Binder design against DNA polymerase III subunit chi

The target was DNA polymerase III subunit chi from Paracoccaceae.

Target sequence: MGVLRFYHLTRAPVEQTLPKLLRRALDAGMRVQMRCSTAERAAWFDQKLWFGSDDPFLPHGVAGGEHDALQPILLDPEDRLHAGIDCLMCLEGAPVSPEDVAQLDRTFIFFDGHDADALAHARGQWKVLTGAGLGAEYWSEASGRWAMERSVPAADQRA

Starting binder sequence: SVKRRIQRAKDKADRELKRIKRKIERAGDDPKEKRKLLKEFEEKKEENMEEILSLYAELIEEEAEERQ

Predicted structure:
């Protein structure tokens, strides 16, 4: 059963949170797609992963290159799901459909807790996805570290 | 194993790219030296990614054969 998780960002920007989660996914043998809002934001995250972290090396590339099918972390500004992806990480309001979530082991949606439009968008995504019968977890740093604050079980598990 | 070879290749890439990043930091505001080092970074990045992606291709093929 796949995991759908909403990460409510308050203490650090997403690019400081992503490297640890990306490494955990790779260590679990997963291929990750990072769905970005625009080509400019995909390029920005690409550079941040190369230069902006003390974390160990994370092999990655932006979609449209010669080796998309092999990239363990694939950054893509388009609303598509590449073949063979195990984990989708959705950034900055990038769209996520129930069909996306149903195909994946993990779907993580990150949203800026200081941005009212981002909060409203994430709440809308939560309603649509859980209304489609998907379970979901809500995670925040309210306790001082990332922790699950709330969850809704999938519809087939609510009986 | 291929998974162990991938980890070793990632560790090598990490060391080499961090070494170049430290050189870039030490270059300060010298634009000739920075351009040279950024080119070296790009070349090493490409070399290491080619090796790592080749190993991922081996892993994918190995896992597909195990499922037959």
């Amino acid at each position: 059963m796949g995991v759908l998780r909403f990460y409510h960002l308050t203490r650090a920007p997403v690019e400081q949170t992503l490297p640890k989660l990306l490494r955990r996914a790779l260590d679990a043998g997963m291929r990750v797609q990072m769905r970005c809002s625009t080509a400019e934001r995909a390029a920005w995250f690409d550079q941040k992963l190369w230069f902006g972290s003390d974390d160990p090396f994370l092999p990655h590339g932006v979609a449209g290159g010669e080796h998309d099918a092999l990239q363990p972390i694939l950054l893509d500004p388009e609303d598509r799901l590449h073949a063979g992806i195990d984990c989708l990480m959705c950034l900055e309001g990038a769209p996520v459909s129930p069909e996306d979530v149903a195909q994946l082991d993990r779907t993580f949606i990150f949203f800026d807790g200081h941005d009212a439009d981002a909060l409203a968008h994430a709440r809308g995504q939560w309603k649509v996805l859980t209304g489609a019968g998907l379970g979901a977890e809500y995670w925040s740093e309210a306790s001082g570290r990332w922790a699950m604050e709330r969850s809704v079980p999938a519809a087939d598990q609510r009986a | 194993s291929v998974k162990r070879r991938i980890q070793r290749a990632k560790d090598k890439a990490d060391r080499e790219l961090k070494r170049i990043k430290r050189k870039i930091e030490r270059a300060g505001d010298d634009p000739k030296e920075k351009r040279k080092l950024l080119k070296e970074f790009e070349e090493k990045k490409e070399e290491n990614m080619e090796e790592i992606l080749s190993l991922y291709a081996e892993l994918i093929e190995e896992e597909a054969e195990e499922r037959q």

All structures and outcomes here are computed predictions, and real binding may differ.

Design 1. I24M in the binder's first helix was paired with K39A in its second. Neither original residue touched the target consistently. Set against the starting design, the variant was a stronger predicted binder. M24 grazed target F51, while A39 made no steady contact. The flexible methionine may have helped cover that ring, but neither substitution was tested alone. Both were carried forward.

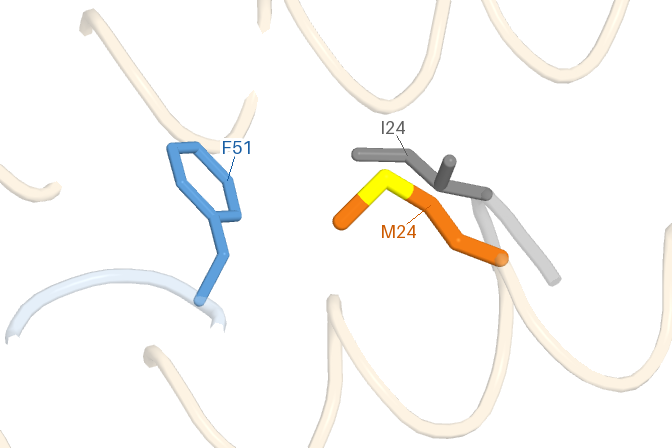
I24M beside target F51, with the old side chain gray, the new one orange and target residues blue. Only one of the repeated predictions is pictured each time, with dashes for its possible hydrogen bonds; a bond that most other predictions lack is treated as absent in the text.

Design 2. A13Y and L53F enlarged residues that had rested against target F57 and against target H67, L70 and Q71, respectively. By the model's reckoning, the variant was a far weaker binder than the best design so far. It could not be placed reliably on the target. One or both rings may have been too bulky for an already close fit.

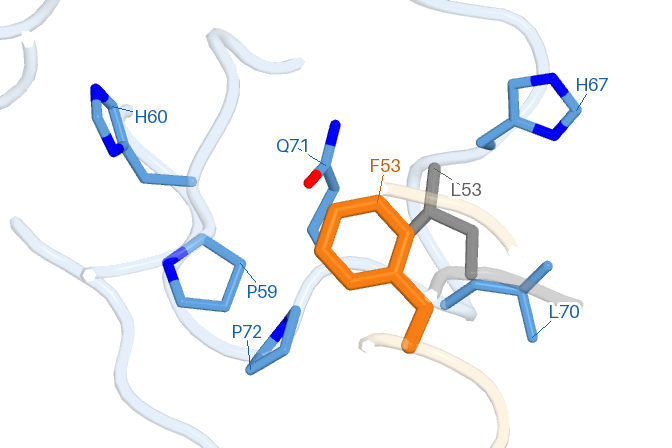
L53F with target residues including H67, L70 and Q71.

Design 3. K21R replaced a first-helix lysine that hydrogen-bonded to the backbone of target W50. Predicted binding strength seemed level with the best design so far. The arginine instead bonded to the target backbone at F51 and S53, lay against F51 and formed a salt bridge with D54. Such exposed polar contacts may only repay the cost of displacing water. Lysine stayed.

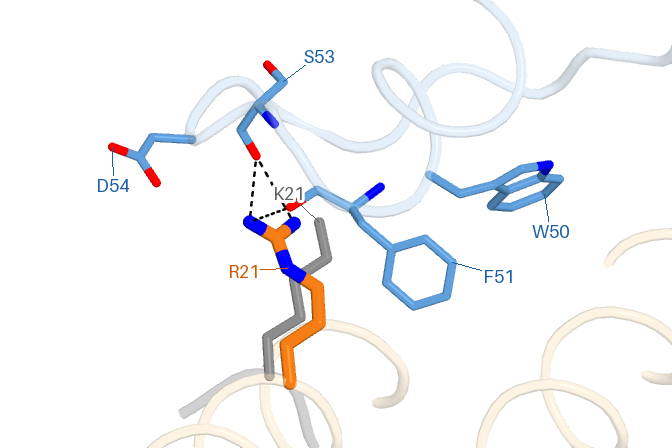
K21R with target W50, F51, S53 and D54.

Design 4. L38M changed a second-helix leucine that leaned on target F51. This form of the binder was expected to grip about as tightly as the best design so far. Methionine met the same ring, suggesting that either nonpolar chain could cover it. Leucine was retained.

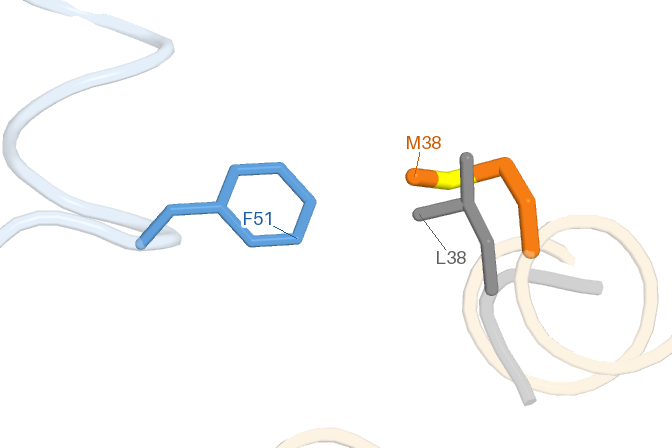
L38M beside target F51.

Design 5. F41L and A57K both altered the second helix, where F41 had contacted target W50 and F51, and A57 had contacted target L70. Introducing them brought a large decline in predicted binding. L41 reached F51 but not W50, and K57 remained against L70. Losing the ring, putting a charge beside a leucine, or both could have been responsible.

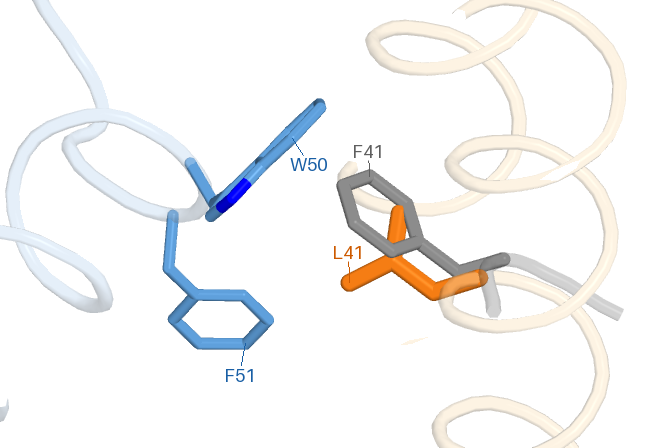
F41L with target W50 and F51.

Design 6. F41V alone replaced the ring beside target W50 and F51. Set against the best design so far, the variant was a much weaker predicted binder. Valine touched only F51, and binder K18 and K21 lost their hydrogen bonds to the backbone of target D54 and W50, respectively. The phenylalanine probably filled space that helped seat the neighboring helix as well.

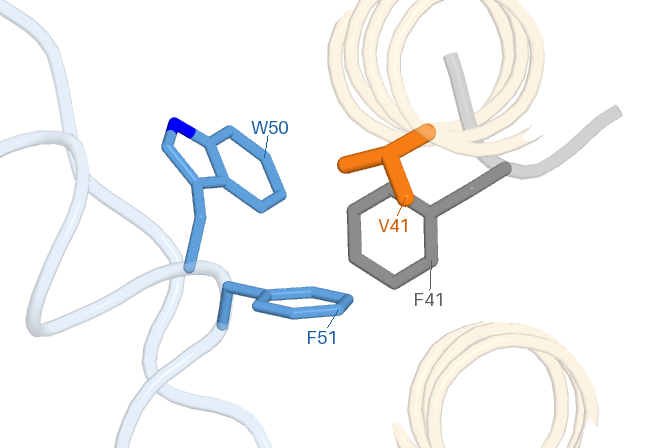
F41V with target W50 and F51.

Design 7. L17R put a charge in place of a first-helix leucine nestled against target W50 and F57. The model reckoned the variant a weaker binder than the best design so far. Arginine kept both neighbors and hydrogen-bonded to the target backbone at W50 and D55. Nearby contacts rearranged: binder K45 gained a salt bridge with target D46, but binder K21 lost its backbone bond and binder L38 left target F51. This aromatic patch seemed better served by a nonpolar side chain.

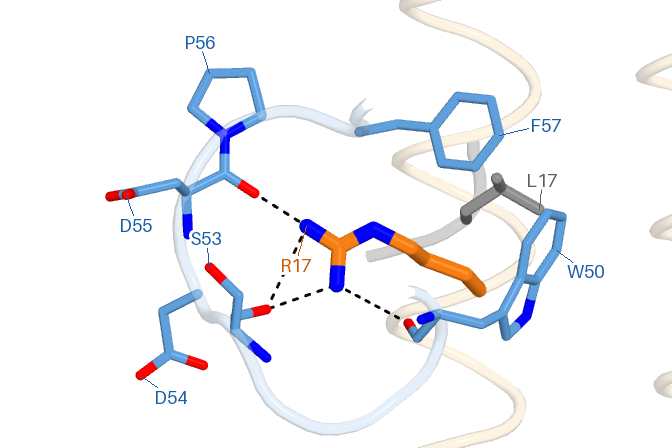
L17R with target residues including W50, D55 and F57.

Design 8. F41Y was combined with A57Y, changing the residue beside target W50 and F51 and the one against target L70. Computed binding strength was far lower than for the best design so far. The binder shifted, with Y57 lying against L70 and bonding to its backbone while Y41 only brushed target Q47 and F51. Binder A13 and D14 lost their packing and backbone bond, respectively, with target F57. Either tyrosine could have crowded the interface.

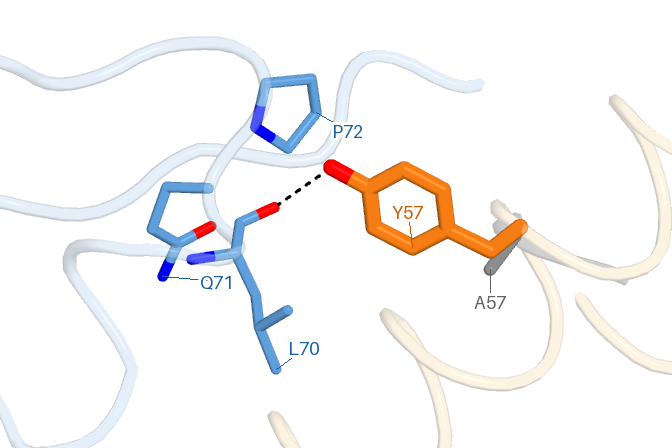
A57Y with target L70, Q71 and P72, the old binder laid onto the new pose.

Design 9. K21R and L38M came together, replacing the lysine bonded to target W50's backbone and the leucine on target F51. This form was predicted to hold about as tightly as the best design so far. Both residues made the contacts they had made separately, and binder K18 gained a bond to target D55's backbone. The pair apparently offered no joint benefit and was not kept.

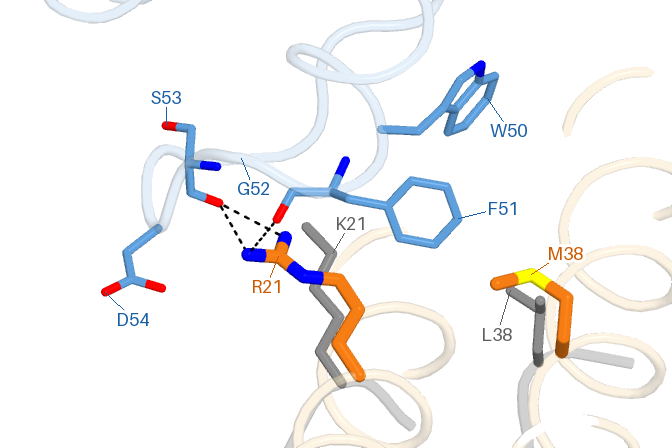
K21R and L38M with target W50, F51, G52, S53 and D54.

Design 10. F41I placed a branched aliphatic chain where phenylalanine had met target W50 and F51. The result was a steep drop in predicted binding. Like valine, isoleucine reached only F51. Hydrophobicity alone seemed insufficient here, and the ring's size and flat shape probably mattered.

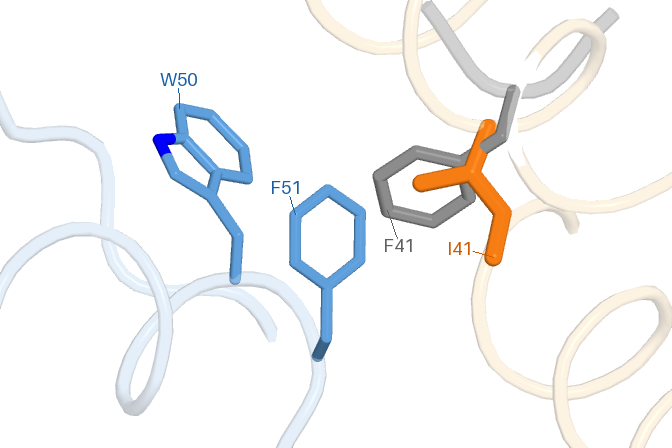
F41I with target W50 and F51.

Design 11. K18R changed a first-helix lysine that lay against target D54 and hydrogen-bonded to its backbone. Compared with the best design so far, the variant was a roughly equivalent predicted binder. Arginine bonded to the backbone of both D54 and D55, while binder I52 lost touch with target P59. Either positive residue seemed to suit this acidic loop, and lysine stayed.

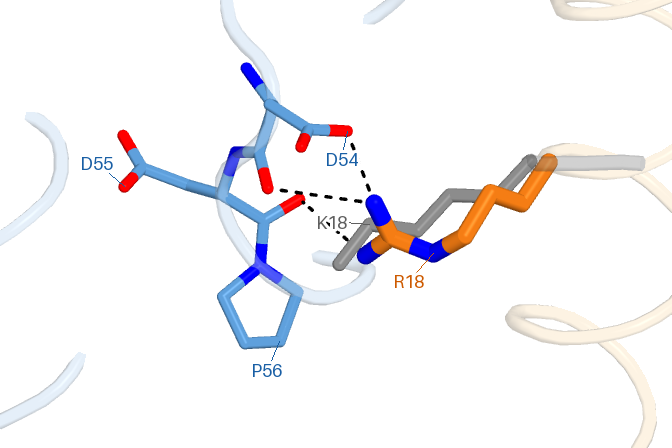
K18R with target D54, D55 and P56.

Design 12. E42L replaced a second-helix glutamate that had no consistent contact with the target. By the model's estimate, the variant bound far more weakly than the best design so far. Leucine merely grazed target F51, so the contacts did not explain the loss. The glutamate may have supported the binder's own fold.

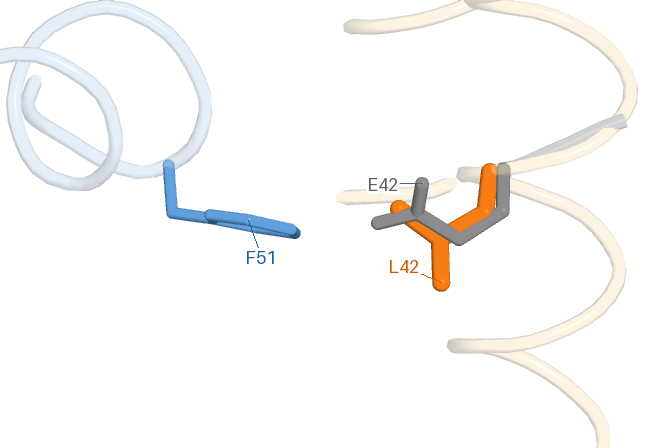
E42L near target F51.

Design 13. I60Y enlarged a residue late in the second helix that had only brushed target A69 and L70. Predicted binding strength rose above that of the best design so far. Tyrosine lay against target R31 and L70 and hydrogen-bonded to both R31 and the L70 backbone. Its ring probably supplied packing surface while its hydroxyl reached polar partners unavailable to isoleucine. I60Y was carried forward, joining I24M and K39A.

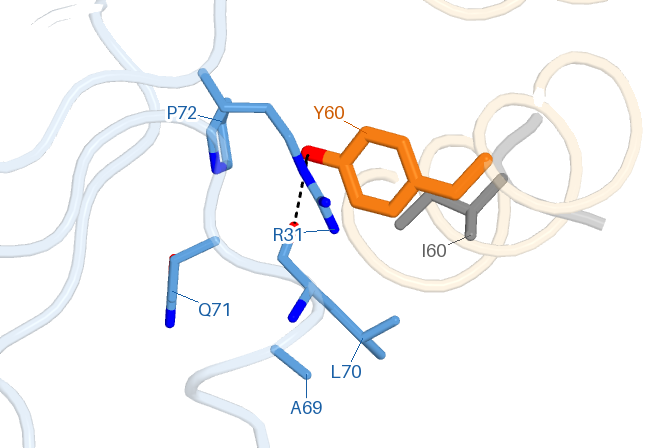
I60Y with target R31, A69, L70, Q71 and P72.

Design 14. K18Q and Y60F changed the lysine bonded to target D54's backbone and the tyrosine bonded to target R31 and L70. This form was expected to grip far less tightly than the best design so far. Q18 only skimmed target S53, D54 and D55. F60 still lay against R31 and L70 but could not hydrogen-bond. Polar contacts were lost at both sites, so their shares of the decline could not be separated.

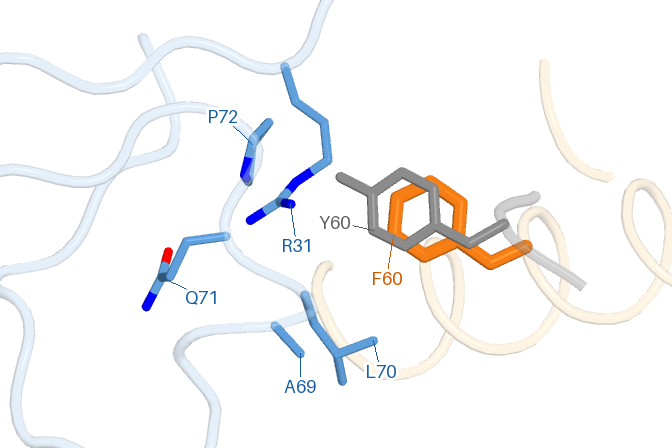
Y60F with target residues including R31 and L70.

Design 15. I52V shortened a second-helix residue resting on target F57 and P59, and Y60I removed the tyrosine engaging target R31 and L70. Together they brought a decline in predicted binding. V52 kept its partners, but I60 only brushed target A69 and L70. Binder K18 also lost its backbone bond, while binder K10 and D11 gained salt bridges with target D27 and R23, respectively. Undoing I60Y could account for the decline, leaving the effect of I52V uncertain.

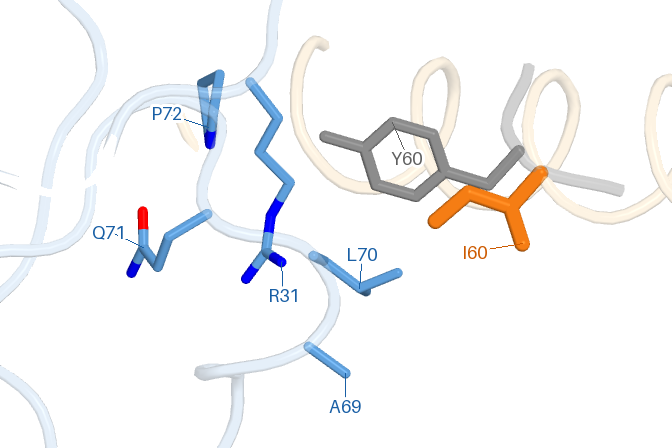
Y60I with target residues including R31, A69 and L70.

Design 16. K45R replaced a second-helix lysine lying along target W50. Set against the best design so far, the variant was a comparable predicted binder. Arginine lay against the same ring, suggesting that either long, positive side chain could cover it. The substitution was not kept.

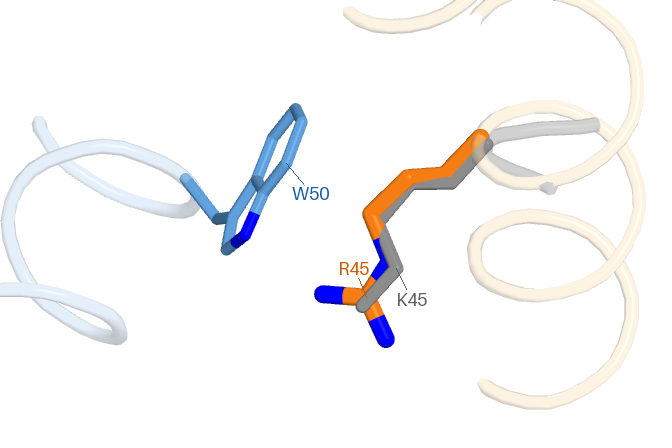
K45R beside target W50.

Design 17. Y60W put a larger ring in place of the tyrosine bonded to target R31 and the L70 backbone. The model judged the variant a weaker binder than the best design so far. Tryptophan packed against both residues but hydrogen-bonded to neither. This single substitution suggested that tyrosine's hydroxyl mattered beyond aromatic bulk.

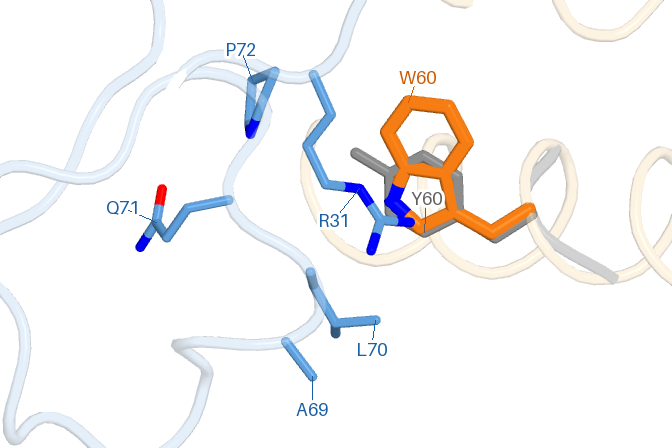
Y60W with target residues including R31 and L70.

Design 18. K18R was tried again, now alongside Y60, replacing the lysine that touched target D54 and bonded to its backbone. Computed binding strength seemed level with the best design so far. Arginine kept those contacts and also reached the backbone of target D55, again without evident benefit. Lysine remained.

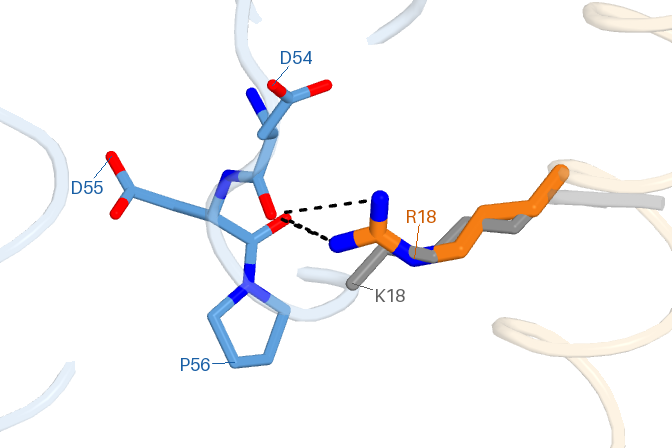
K18R with target D54, D55 and P56.

Design 19. F41Y and I52Q added polar groups where F41 had rested on target F51, and I52 on target F57 and P59. This form was predicted to grip much less tightly than the best design so far. No dependable bound arrangement emerged. Burying a hydroxyl or an amide against nonpolar rings may have been costly, but neither substitution was isolated.

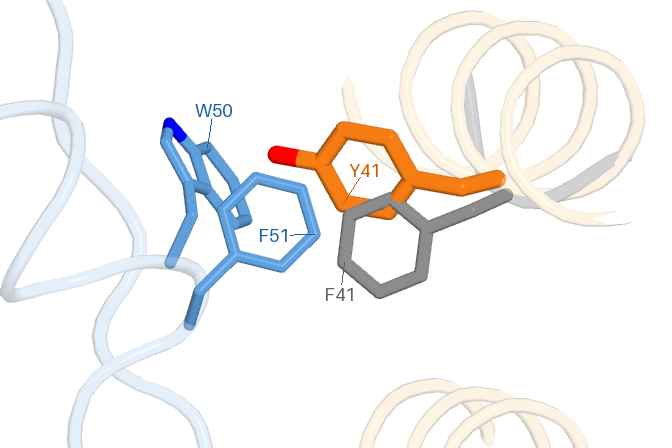
F41Y with target W50 and F51, the variant laid onto the earlier design's pose.

The best overall was design 13, carrying I24M, K39A and I60Y. It was predicted to bind far better than the starting design, with a confidently modelled interface.

Final binder sequence: SVKRRIQRAKDKADRELKRIKRKMERAGDDPKEKRKLLAEFEEKKEENMEEILSLYAELYEEEAEERQ

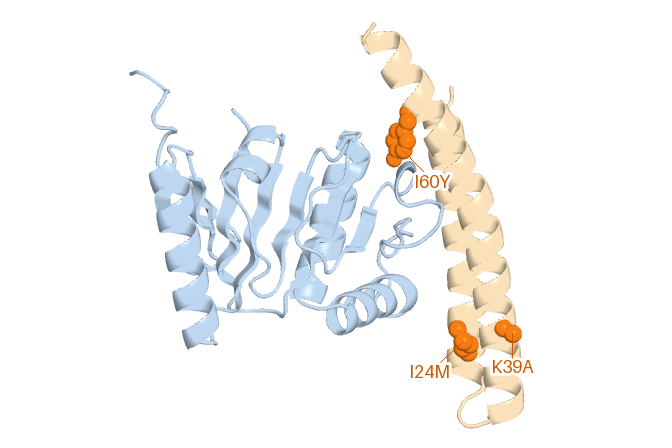
The final complex, with the target pale blue, the binder pale orange and side chains that differ from the start as orange spheres.

The predictions favored close nonpolar packing over target W50, F51, F57 and P59, supplied by binder A13, L17, L38, F41, M49 and I52 and the long chains of K10 and K45. Position 41 did best as phenylalanine, although it contacted F51 and no longer W50 in the final model. Position 17 preferred leucine to arginine, while 38 also accepted methionine. Around this core, binder D14, K18 and K21 hydrogen-bonded to the target's loop region through its backbone, and lysine or arginine served equally at 18, 21 and 45. Farther along, binder L53, Y56 and A57 covered target H67 and L70 to P72, and position 60 favored tyrosine, which both packed and hydrogen-bonded at target R31 and L70.

The predictions argued against aliphatic residues at binder position 41, arginine at 17, leucine at 42 and losing the hydroxyl at 60. Larger residues at 13, 53 and 57, tyrosine at 41 and glutamine at 18 or 52 also warrant caution, though these were tested only in paired substitutions.